# Side-chain swaps in a minibinder against a CDGSH-type zinc finger protein

The site on this iron-binding, CDGSH-type zinc finger domain-containing protein from Mycoplasmatota mixes nonpolar side chains with lysines, an aspartate and exposed backbone. A binder had to cover the greasy surfaces without leaving buried polar groups unpaired. All structures and all rises or falls in binding were computed, and none was checked experimentally.

Target sequence: MKIEITKNGPYKVIGNIPLTEKKLVSVDGKTEVKKIKDYPSAETTYLCRCGKSKHAPYCDGTHKTFFDGTLTASRGKDSDIPMTDPEIAVMQNKIKGVSGPLSVSGFVRISDEVGTFEPKTKVSLCRCGASKNKPFCDGTHQAINYHDKH

Starting 68-residue minibinder: QNLSLRKVRKLLKEMMSGYAYKEIKKAYRQYKAIRRLLNSGKLSKKERKIYNKKAFDYEVLFIEIFGV

Structure prediction before any mutation:
């Protein structure tokens, strides 16, 4: 199970990593994360990184006409830490009324043609196309009022 | 669930980025200053409401950035 980041294109998800949709809500002034649904299983899935897919969260090829997906985050050290309960959650922020990043949990390997990012318990991947720290979320999706298209 | 200042600082130290890391670090400094004001006892009721909202907005931002 791994995520390969394509040049100026989608996240290529390999190995049937569980894909969910979750919402961030406020309950009595405290944040909570609640599952909305499970997406169908697939050995390979292409997830939108450009923010313009008409079939979010999936890539539909719209990136090909405009998307500069240049990664600016530094690659880290390789690691043998095993995956633990891998999951990709498509986030919907009901507190701010925006669509959010991909929340990747369980030490999932993430790489491109240059190298591998350090695996972590949880990371947030940009899917709005506008992070200044690609592939990682930097909160720009809130500033641009990002929403999934349908 | 609320993020502690210590947890946010630890997550920032683990980031390996250039410009966007600097902007997230700046956001953390602003959040820390707001929390200090809220704990000072010097804010009016109106000011406290405004700064509590600002503090909550930063917490939501960091939850999304760090995936916690």
């Amino acid at each position: 199970m791994k995520i390969e980041i394509t040049k100026n294109g989608p996240y290529k998800v390999i190995g049937n990593i569980p894909l969910t949709e979750k919402k961030l809500v406020s309950v009595d002034g405290k944040t909570e994360v609640k599952k909305i649904k499970d997406y169908p299983s697939a050995e390979t899935t292409y997830l939108c990184r450009c923010g313009k897919s008409k079939h979010a969260p999936y890539c539909d090829g719209t990136h090909k006409t405009f998307f500069d997906g240049t990664l600016t985050a530094s690659r880290g050290k390789d690691s043998d830490i095993p995956m633990t309960d891998p999951e990709i959650a498509v986030m919907q922020n009901k507190i701010k009324g925006v669509s959010g990043p991909l929340s990747v949990s369980g030490f999932v390997r993430i790489s491109d043609e240059v190298g591998t990012f350090e695996p972590k318990t949880k990371v947030s991947l940009c899917r709005c196309g506008a992070s200044k720290n690609k592939p990682f979320c930097d909160g720009t999706h809130q500033a641009i009022n990002y929403h999934d298209k349908h | 669930q609320n993020l502690s200042l210590r947890k946010v600082r630890k997550l920032l130290k683990e980031m390996m980025s250039g410009y966007a890391y600097k902007e997230i670090k700046k956001a953390y400094r602003q959040y820390k200053a707001i929390r200090r004001l809220l704990n000072s006892g010097k804010l009016s009721k109106k000011e406290r409401k405004i700064y509590n909202k600002k503090a909550f907005d930063y917490e939501v931002l960091f939850i999304e950035i760090f995936g916690v």

Every swap was made in the binder, and the residues it contacted belong to the target. Each variant was built on, and compared with, the best design so far, called the working design.

## Phenylalanine 66 to isoleucine

Phe66, in the binder's third helix, only grazed target Lys122 and Ser124. Computed binding went up, and the swap was kept. Ile66 also brushed Val123, while binder Met15 and Met16 gained packing and Gln1 lost its hydrogen bonds to target Thr31. The smaller side chain may have let the first helix settle closer.

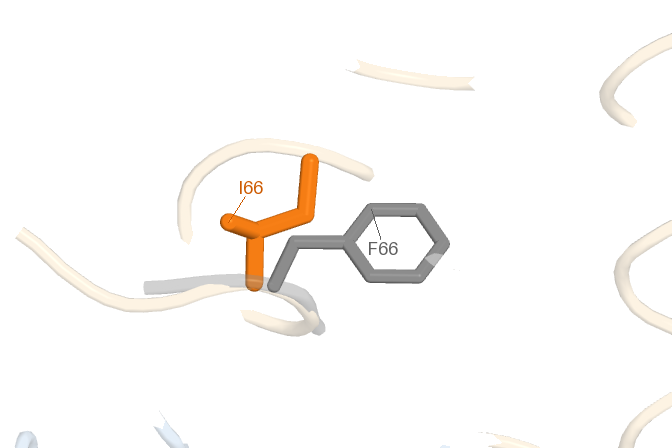
Phenylalanine 66 (gray) to isoleucine (orange), with no target residue (blue in other close-ups) near enough to draw. Throughout, dashed lines are the polar contacts of just the one model drawn; the description keeps to bonds found in a majority of the models.

## Serine 17 to alanine, phenylalanine 56 to tryptophan, valine 68 to alanine

Ser17 skimmed the target and Phe56 rested on its Ile95. The terminal Val68 packed against Val33 and Met91, with backbone hydrogen bonds to Ser103 and Lys122. Predicted affinity was far lower, and the variant could not be placed reliably. Lost packing at 68 or crowding at 56 were possible causes.

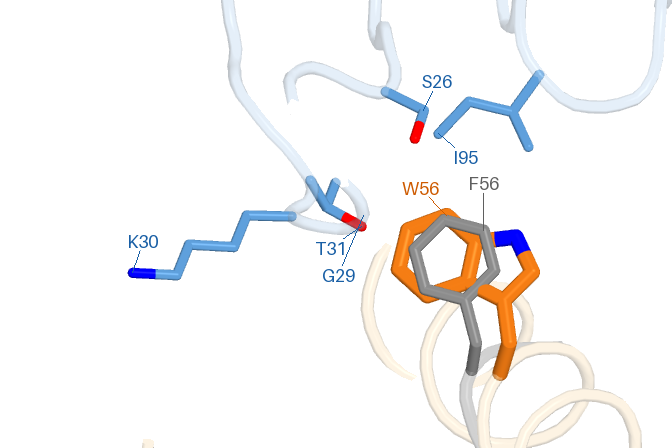
Phenylalanine 56 to tryptophan, overlaid on the earlier pose, near target Thr31 and Ile95.

## Valine 60 to isoleucine

Val60, in the third helix, lay against target Ile95. Predicted affinity was essentially unchanged. Ile60 additionally reached Thr31 and Lys96, so an extra methylene apparently fitted without benefit.

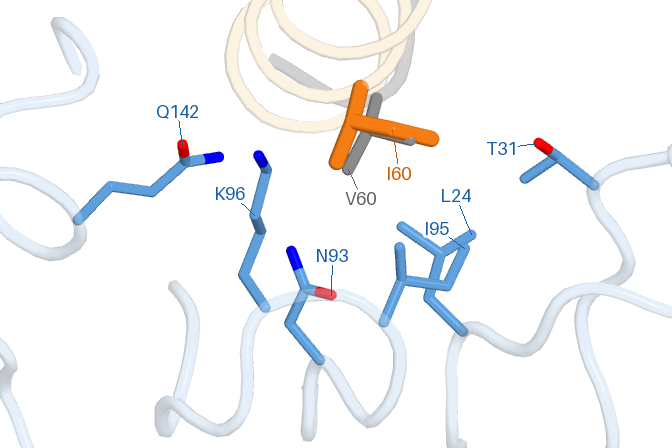
Valine 60 to isoleucine, with target Thr31, Ile95 and Lys96.

## Serine 17 to aspartate, glutamate 23 to arginine, alanine 27 to methionine, glutamate 64 to methionine

Ser17 made only glancing contacts, and Glu23 and Ala27 in the second helix had no steady partner. Glu64 hydrogen-bonded to target Asn93, His141 and Gln142. Predicted affinity increased, and all four swaps were carried forward.

In a shifted pose, Met64 packed against Leu24, Met91, Asn93, Pro101 and His141. Arg23 formed a salt bridge with Asp138 and a hydrogen bond with Thr140. Binder Tyr19 gained a hydrogen bond to the Glu118 backbone and packing on Lys120 and Val123. Replacing an enclosed charge with a flexible nonpolar chain plausibly helped, as did the new charge pair, but neither was isolated.

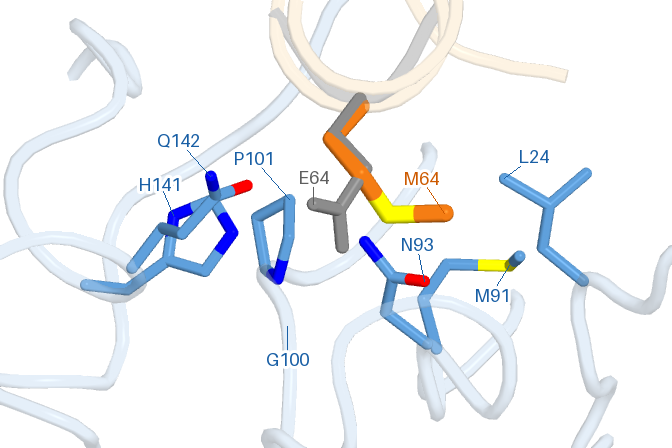
Glutamate 64 to methionine, among target Leu24, Met91, Asn93, Pro101 and His141.

## Aspartate 57 to glutamate, valine 60 to isoleucine, isoleucine 63 to leucine

Along the third helix, Asp57 packed and paired with target Lys96, Val60 met Ile95, and Ile63 covered Leu24 and Thr31. Together the swaps were predicted to impair binding. Glu57 kept only the salt bridge, Leu63 merely brushed Thr31, and binder Tyr19 lost its recent contacts. Since Ile60 had been neutral earlier, poorer packing at 57 or 63 seemed the likelier cause.

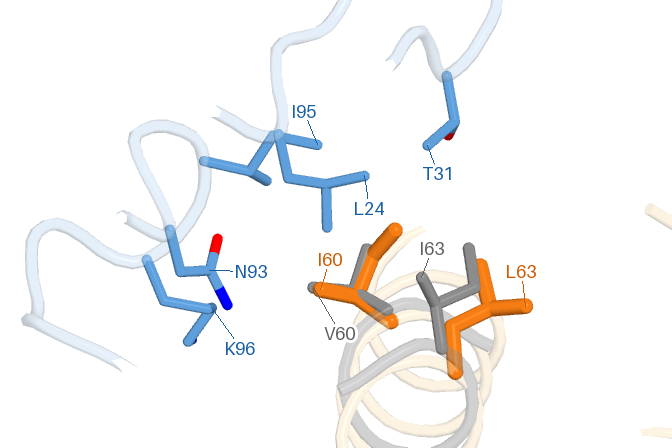
Valine 60 to isoleucine and isoleucine 63 to leucine, near target Leu24, Thr31 and Ile95.

## Glutamate 14 to proline

Glu14, in the first helix, made slight contact with target Lys120. Computed binding held steady. Pro14 packed on that lysine while binder Tyr19 lost its contacts with Glu118, Lys120 and Val123, possibly an even trade.

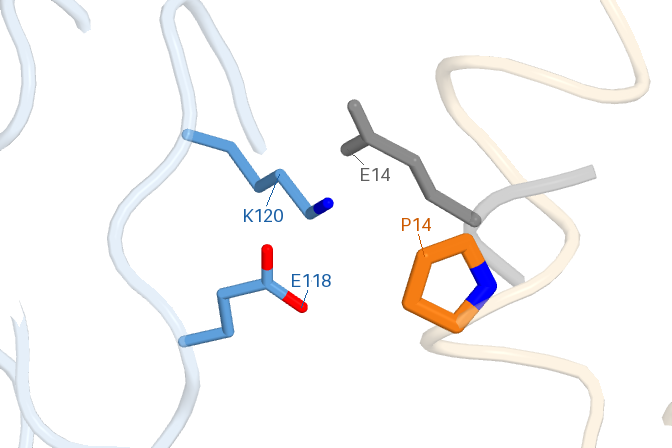
Glutamate 14 to proline, with the old binder overlaid on the new pose, beside target Glu118 and Lys120.

## Tyrosine 21 to tryptophan

From a binder loop, Tyr21 packed on target Lys132 and Asn133 and hydrogen-bonded to the Lys132 backbone. The swap left predicted affinity about the same. Trp21 found no lasting partner, suggesting that the tyrosine's contacts were dispensable.

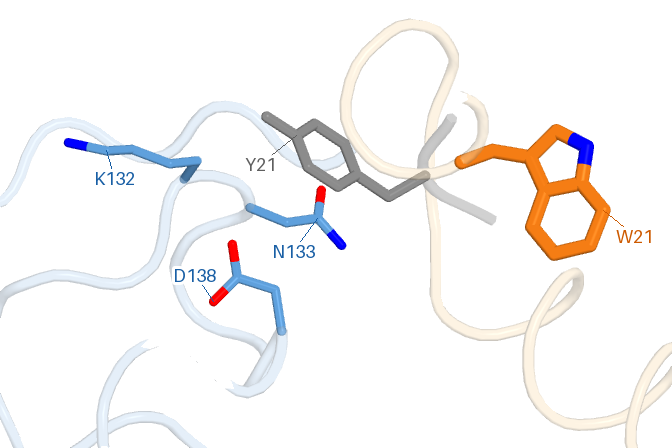
Tyrosine 21 to tryptophan, near target Lys132, Asn133 and Asp138.

## Glutamine 1 to asparagine, tyrosine 21 to phenylalanine, lysine 53 to glutamate

Gln1 grazed target Lys30, Tyr21 held Lys132 and Asn133, and Lys53 sat near the like charge of Lys96. No clear change in binding was predicted. Phe21 and Glu53 made no steady contacts, so removing the repulsion created no salt bridge and brought no evident gain.

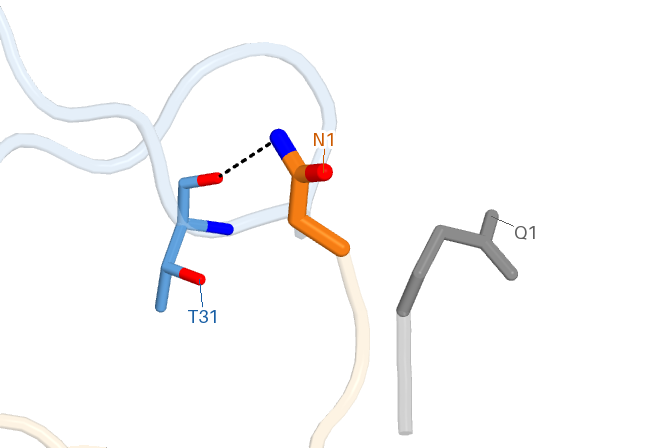
Glutamine 1 to asparagine, with the old binder overlaid on the new pose, beside target Thr31.

## Leucine 5 to aspartate, alanine 20 to valine, phenylalanine 56 to tyrosine

Loop residues Leu5 and Ala20 had no steady contacts, whereas Phe56 spanned target Thr31 and Ile95. Computed binding went down. Tyr56 retained only Ile95, and binder Asp57 stopped packing on Lys96. The added hydroxyl may have displaced the ring, although the loop swaps could have contributed.

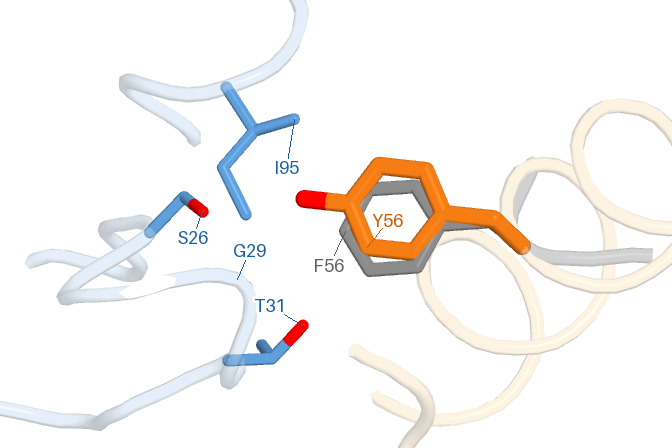
Phenylalanine 56 to tyrosine, near target Ser26, Thr31 and Ile95.

## Leucine 5 to isoleucine, arginine 23 to glutamate, methionine 64 to glutamate, isoleucine 66 to phenylalanine

Leu5 was free of the target, Arg23 paired with its Asp138, Met64 filled the Leu24 and Met91 pocket, and Ile66 made light contacts. With three of these positions back at their starting residues, predicted affinity decreased. Glu23 lost the salt bridge, and Glu64 regained its hydrogen bonds but left Leu24 and Met91. Those bonds probably did not repay the cost of taking a carboxylate out of water.

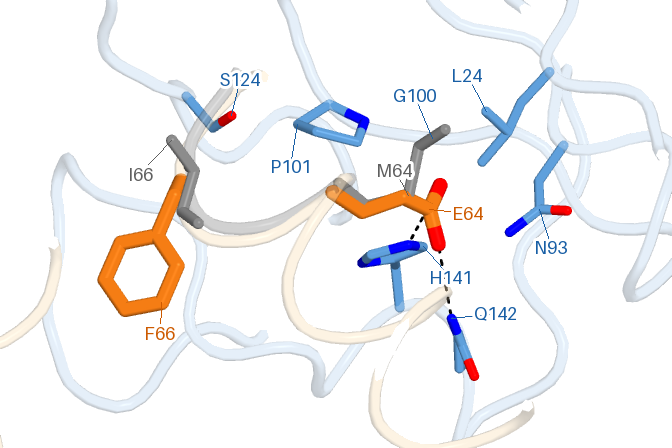
Methionine 64 to glutamate and isoleucine 66 to phenylalanine, with target Leu24, Asn93, His141 and Gln142.

## Glutamine 1 to asparagine, methionine 15 to leucine, tyrosine 21 to phenylalanine, leucine 61 to phenylalanine

Gln1 brushed target Lys30, Met15 had no steady partner, Tyr21 lay on Lys132 and Asn133, and Leu61 covered Gly139 and Gln142. Predicted affinity hardly moved. Of the new residues, only Phe61 held a contact, with Gly139. Additional packing by binder Phe56 and Val60 may have offset the losses.

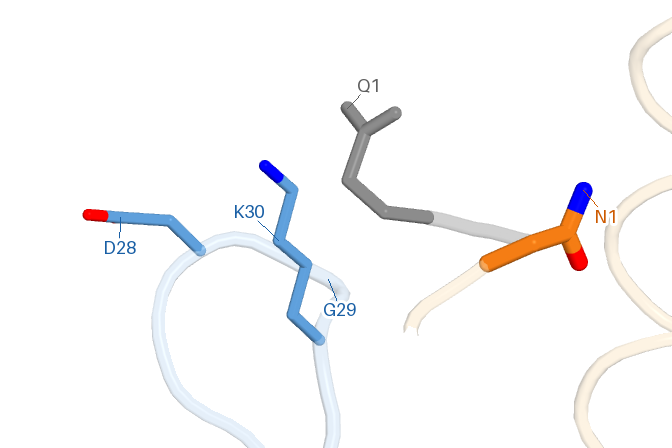
Glutamine 1 to asparagine, near target Asp28, Gly29 and Lys30.

## Arginine 9 to lysine, tyrosine 21 to glycine, lysine 22 to glutamate

Of these, only Tyr21 engaged the target, at Lys132 and Asn133. The combination was predicted to improve binding and became the working design. Gly21 just brushed Asn133, and binder Arg23 exchanged its Asp138 salt bridge for packing. The contacts did not explain the gain, though glycine may have eased the turn between the binder's first two helices.

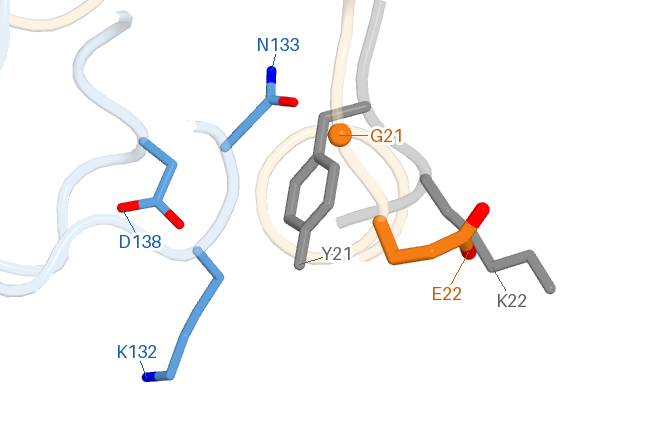
Tyrosine 21 to glycine and lysine 22 to glutamate, near target Lys132, Asn133 and Asp138.

## Arginine 23 to tyrosine, phenylalanine 56 to leucine, valine 60 to tryptophan, isoleucine 63 to threonine

Arg23 hydrogen-bonded to the backbone of target Asp138, Phe56 and Val60 shared Ile95, and Ile63 covered Leu24 and Thr31. Computed binding fell sharply. Tyr23 lost the hydrogen bond, Leu56 disengaged, and Thr63 scarcely reached Leu24. Trp60 spread across Leu24, Thr31, Ile95 and Lys96, but one bulky ring apparently could not replace a fitted row of nonpolar side chains.

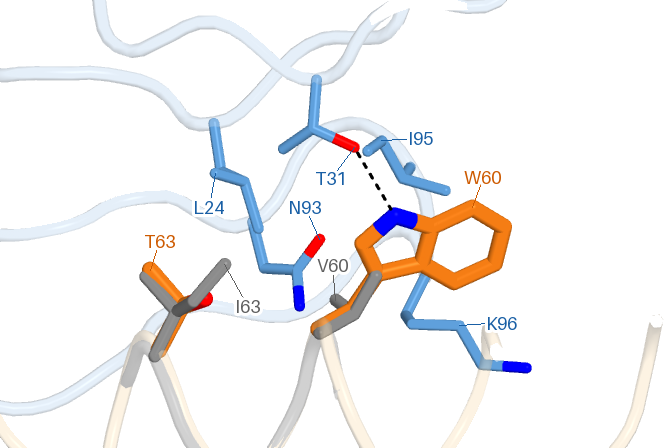
Valine 60 to tryptophan and isoleucine 63 to threonine, with target Leu24, Thr31, Ile95 and Lys96.

## Tyrosine 51 to leucine

Tyr51, in the third helix, had no lasting target contact. Predicted affinity stayed level. Leu51 made none either, consistent with a position outside the interface.

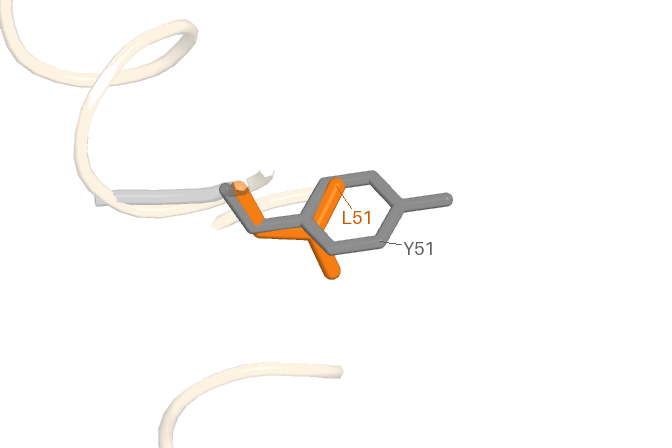
Tyrosine 51 to leucine, with no target residue close enough to draw.

## Leucine 5 to aspartate, isoleucine 24 to methionine

Leu5 had no target partner, while binder Ile24, in the second helix, packed on target Asp138. Predicted affinity was higher, and both swaps were retained. Neither new residue held a contact, but binder Ile65 gained packing on Cys137. Any benefit was probably indirect and could not be assigned to either swap.

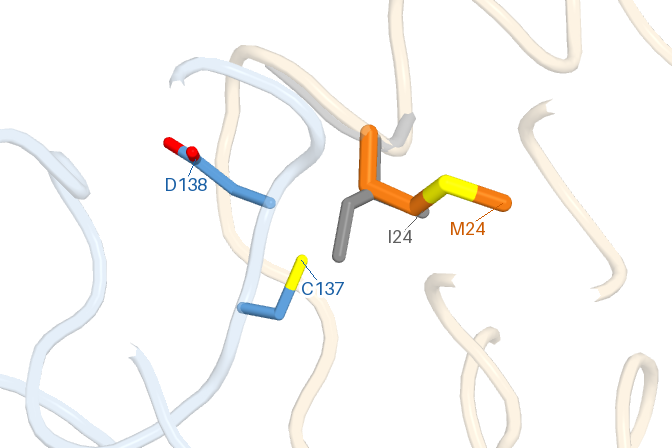
Isoleucine 24 to methionine, near target Cys137 and Asp138.

## Alanine 20 to leucine, valine 60 to leucine, valine 68 to leucine

Ala20 grazed target Asn133, Val60 met Ile95, and Val68 sat against Val33 and Met91. Predicted affinity decreased greatly. Leu20 gained a backbone hydrogen bond to Asn133 and Leu60 reached Lys96, but Leu68 lost valine's packing and both backbone hydrogen bonds. Binder Arg23 also lost its hydrogen bond. The longer terminal side chain probably fitted its niche poorly.

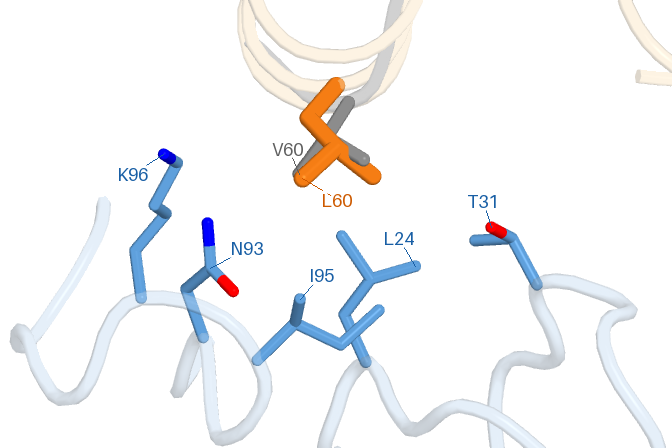
Valine 60 to leucine, near target Thr31, Ile95 and Lys96.

## Glutamine 1 to isoleucine, glycine 18 to arginine, isoleucine 66 to glycine

Gln1 made backbone hydrogen bonds with target Thr31, Gly18 skimmed Ser74, and Ile66 brushed Lys122 through Ser124. The swaps were predicted to impair binding severely. Ile1 kept the backbone bonds, but Arg18 pressed against the like-charged Lys120, and binder Tyr19 and Arg23 lost contacts. Repulsion was one likely cause, and Gly66 may also have loosened the end of the third helix.

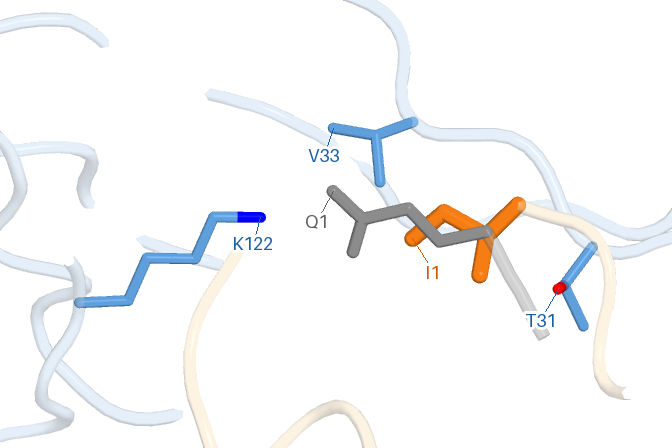
Glutamine 1 to isoleucine, with target Thr31, Val33 and Lys122.

## Phenylalanine 56 to asparagine, methionine 64 to isoleucine, valine 68 to leucine

Phe56 covered target Thr31 and Ile95, Met64 occupied its pocket, and Val68 rested on Val33 and Met91. Computed binding dropped steeply. Asn56 disengaged, Ile64 no longer reached Asn93 or Pro101, and Leu68 again lost its backbone hydrogen bonds, packing only on Lys122. Three nonpolar anchors appeared to weaken at once.

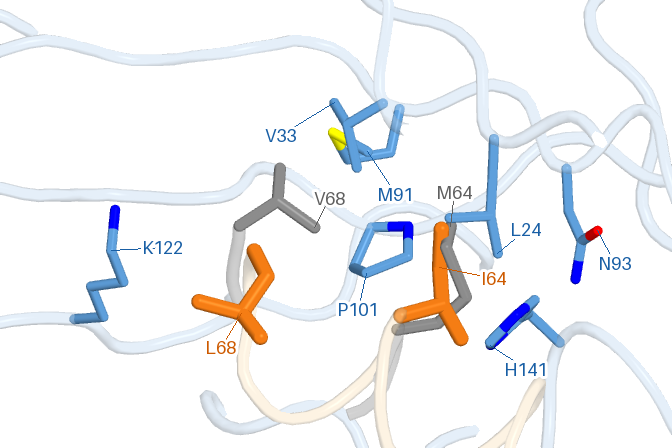
Methionine 64 to isoleucine and valine 68 to leucine, among target Leu24, Val33, Met91, Pro101 and Lys122.

## What the predictions favored

The best design was the variant that introduced Asp5 and Met24. It also carried Lys9, Asp17, Gly21, Glu22, Arg23, Met27, Met64 and Ile66. Its modelled interface was confident, and its predicted affinity was far higher than at the start.

Final sequence: QNLSDRKVKKLLKEMMDGYAGERMKKMYRQYKAIRRLLNSGKLSKKERKIYNKKAFDYEVLFIMIIGV

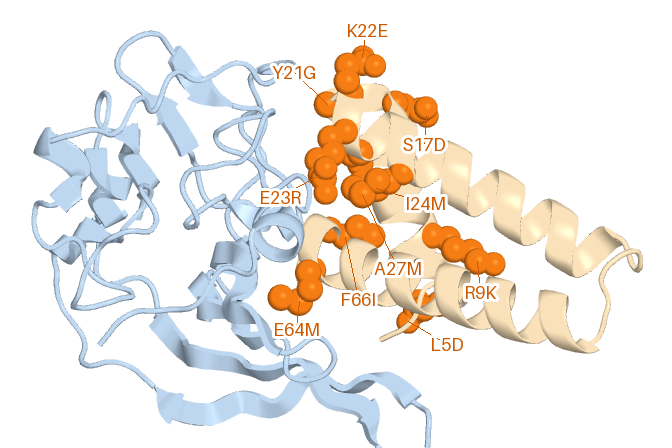
The final complex, with the target pale blue, the binder pale orange and changed side chains as orange spheres.

The binder's third helix and tail carried most of the interface. The predictions favored phenylalanine at 56 and valine or isoleucine at 60 against target Ile95, and isoleucine at 63 against Leu24 and Thr31. Position 64 suited a long, flexible nonpolar chain reaching Met91 and Pro101. A compact valine at 68 packed on Val33 and Met91, while the backbone of binder residues 64, 65, 67 and 68 hydrogen-bonded to Ser103, Lys122 and Ser124. Isoleucine was preferred to phenylalanine at 66. Around this core, binder Asp57 paired with target Lys96 and Arg23 engaged Asp138, whereas position 21 needed no aromatic ring.

The predictions disfavored resizing Val68, replacing Phe56 or Ile63, placing a charged or β-branched residue at 64, and bringing positive charge against target Lys120. These warnings all came from combined swaps, so each remained an inference.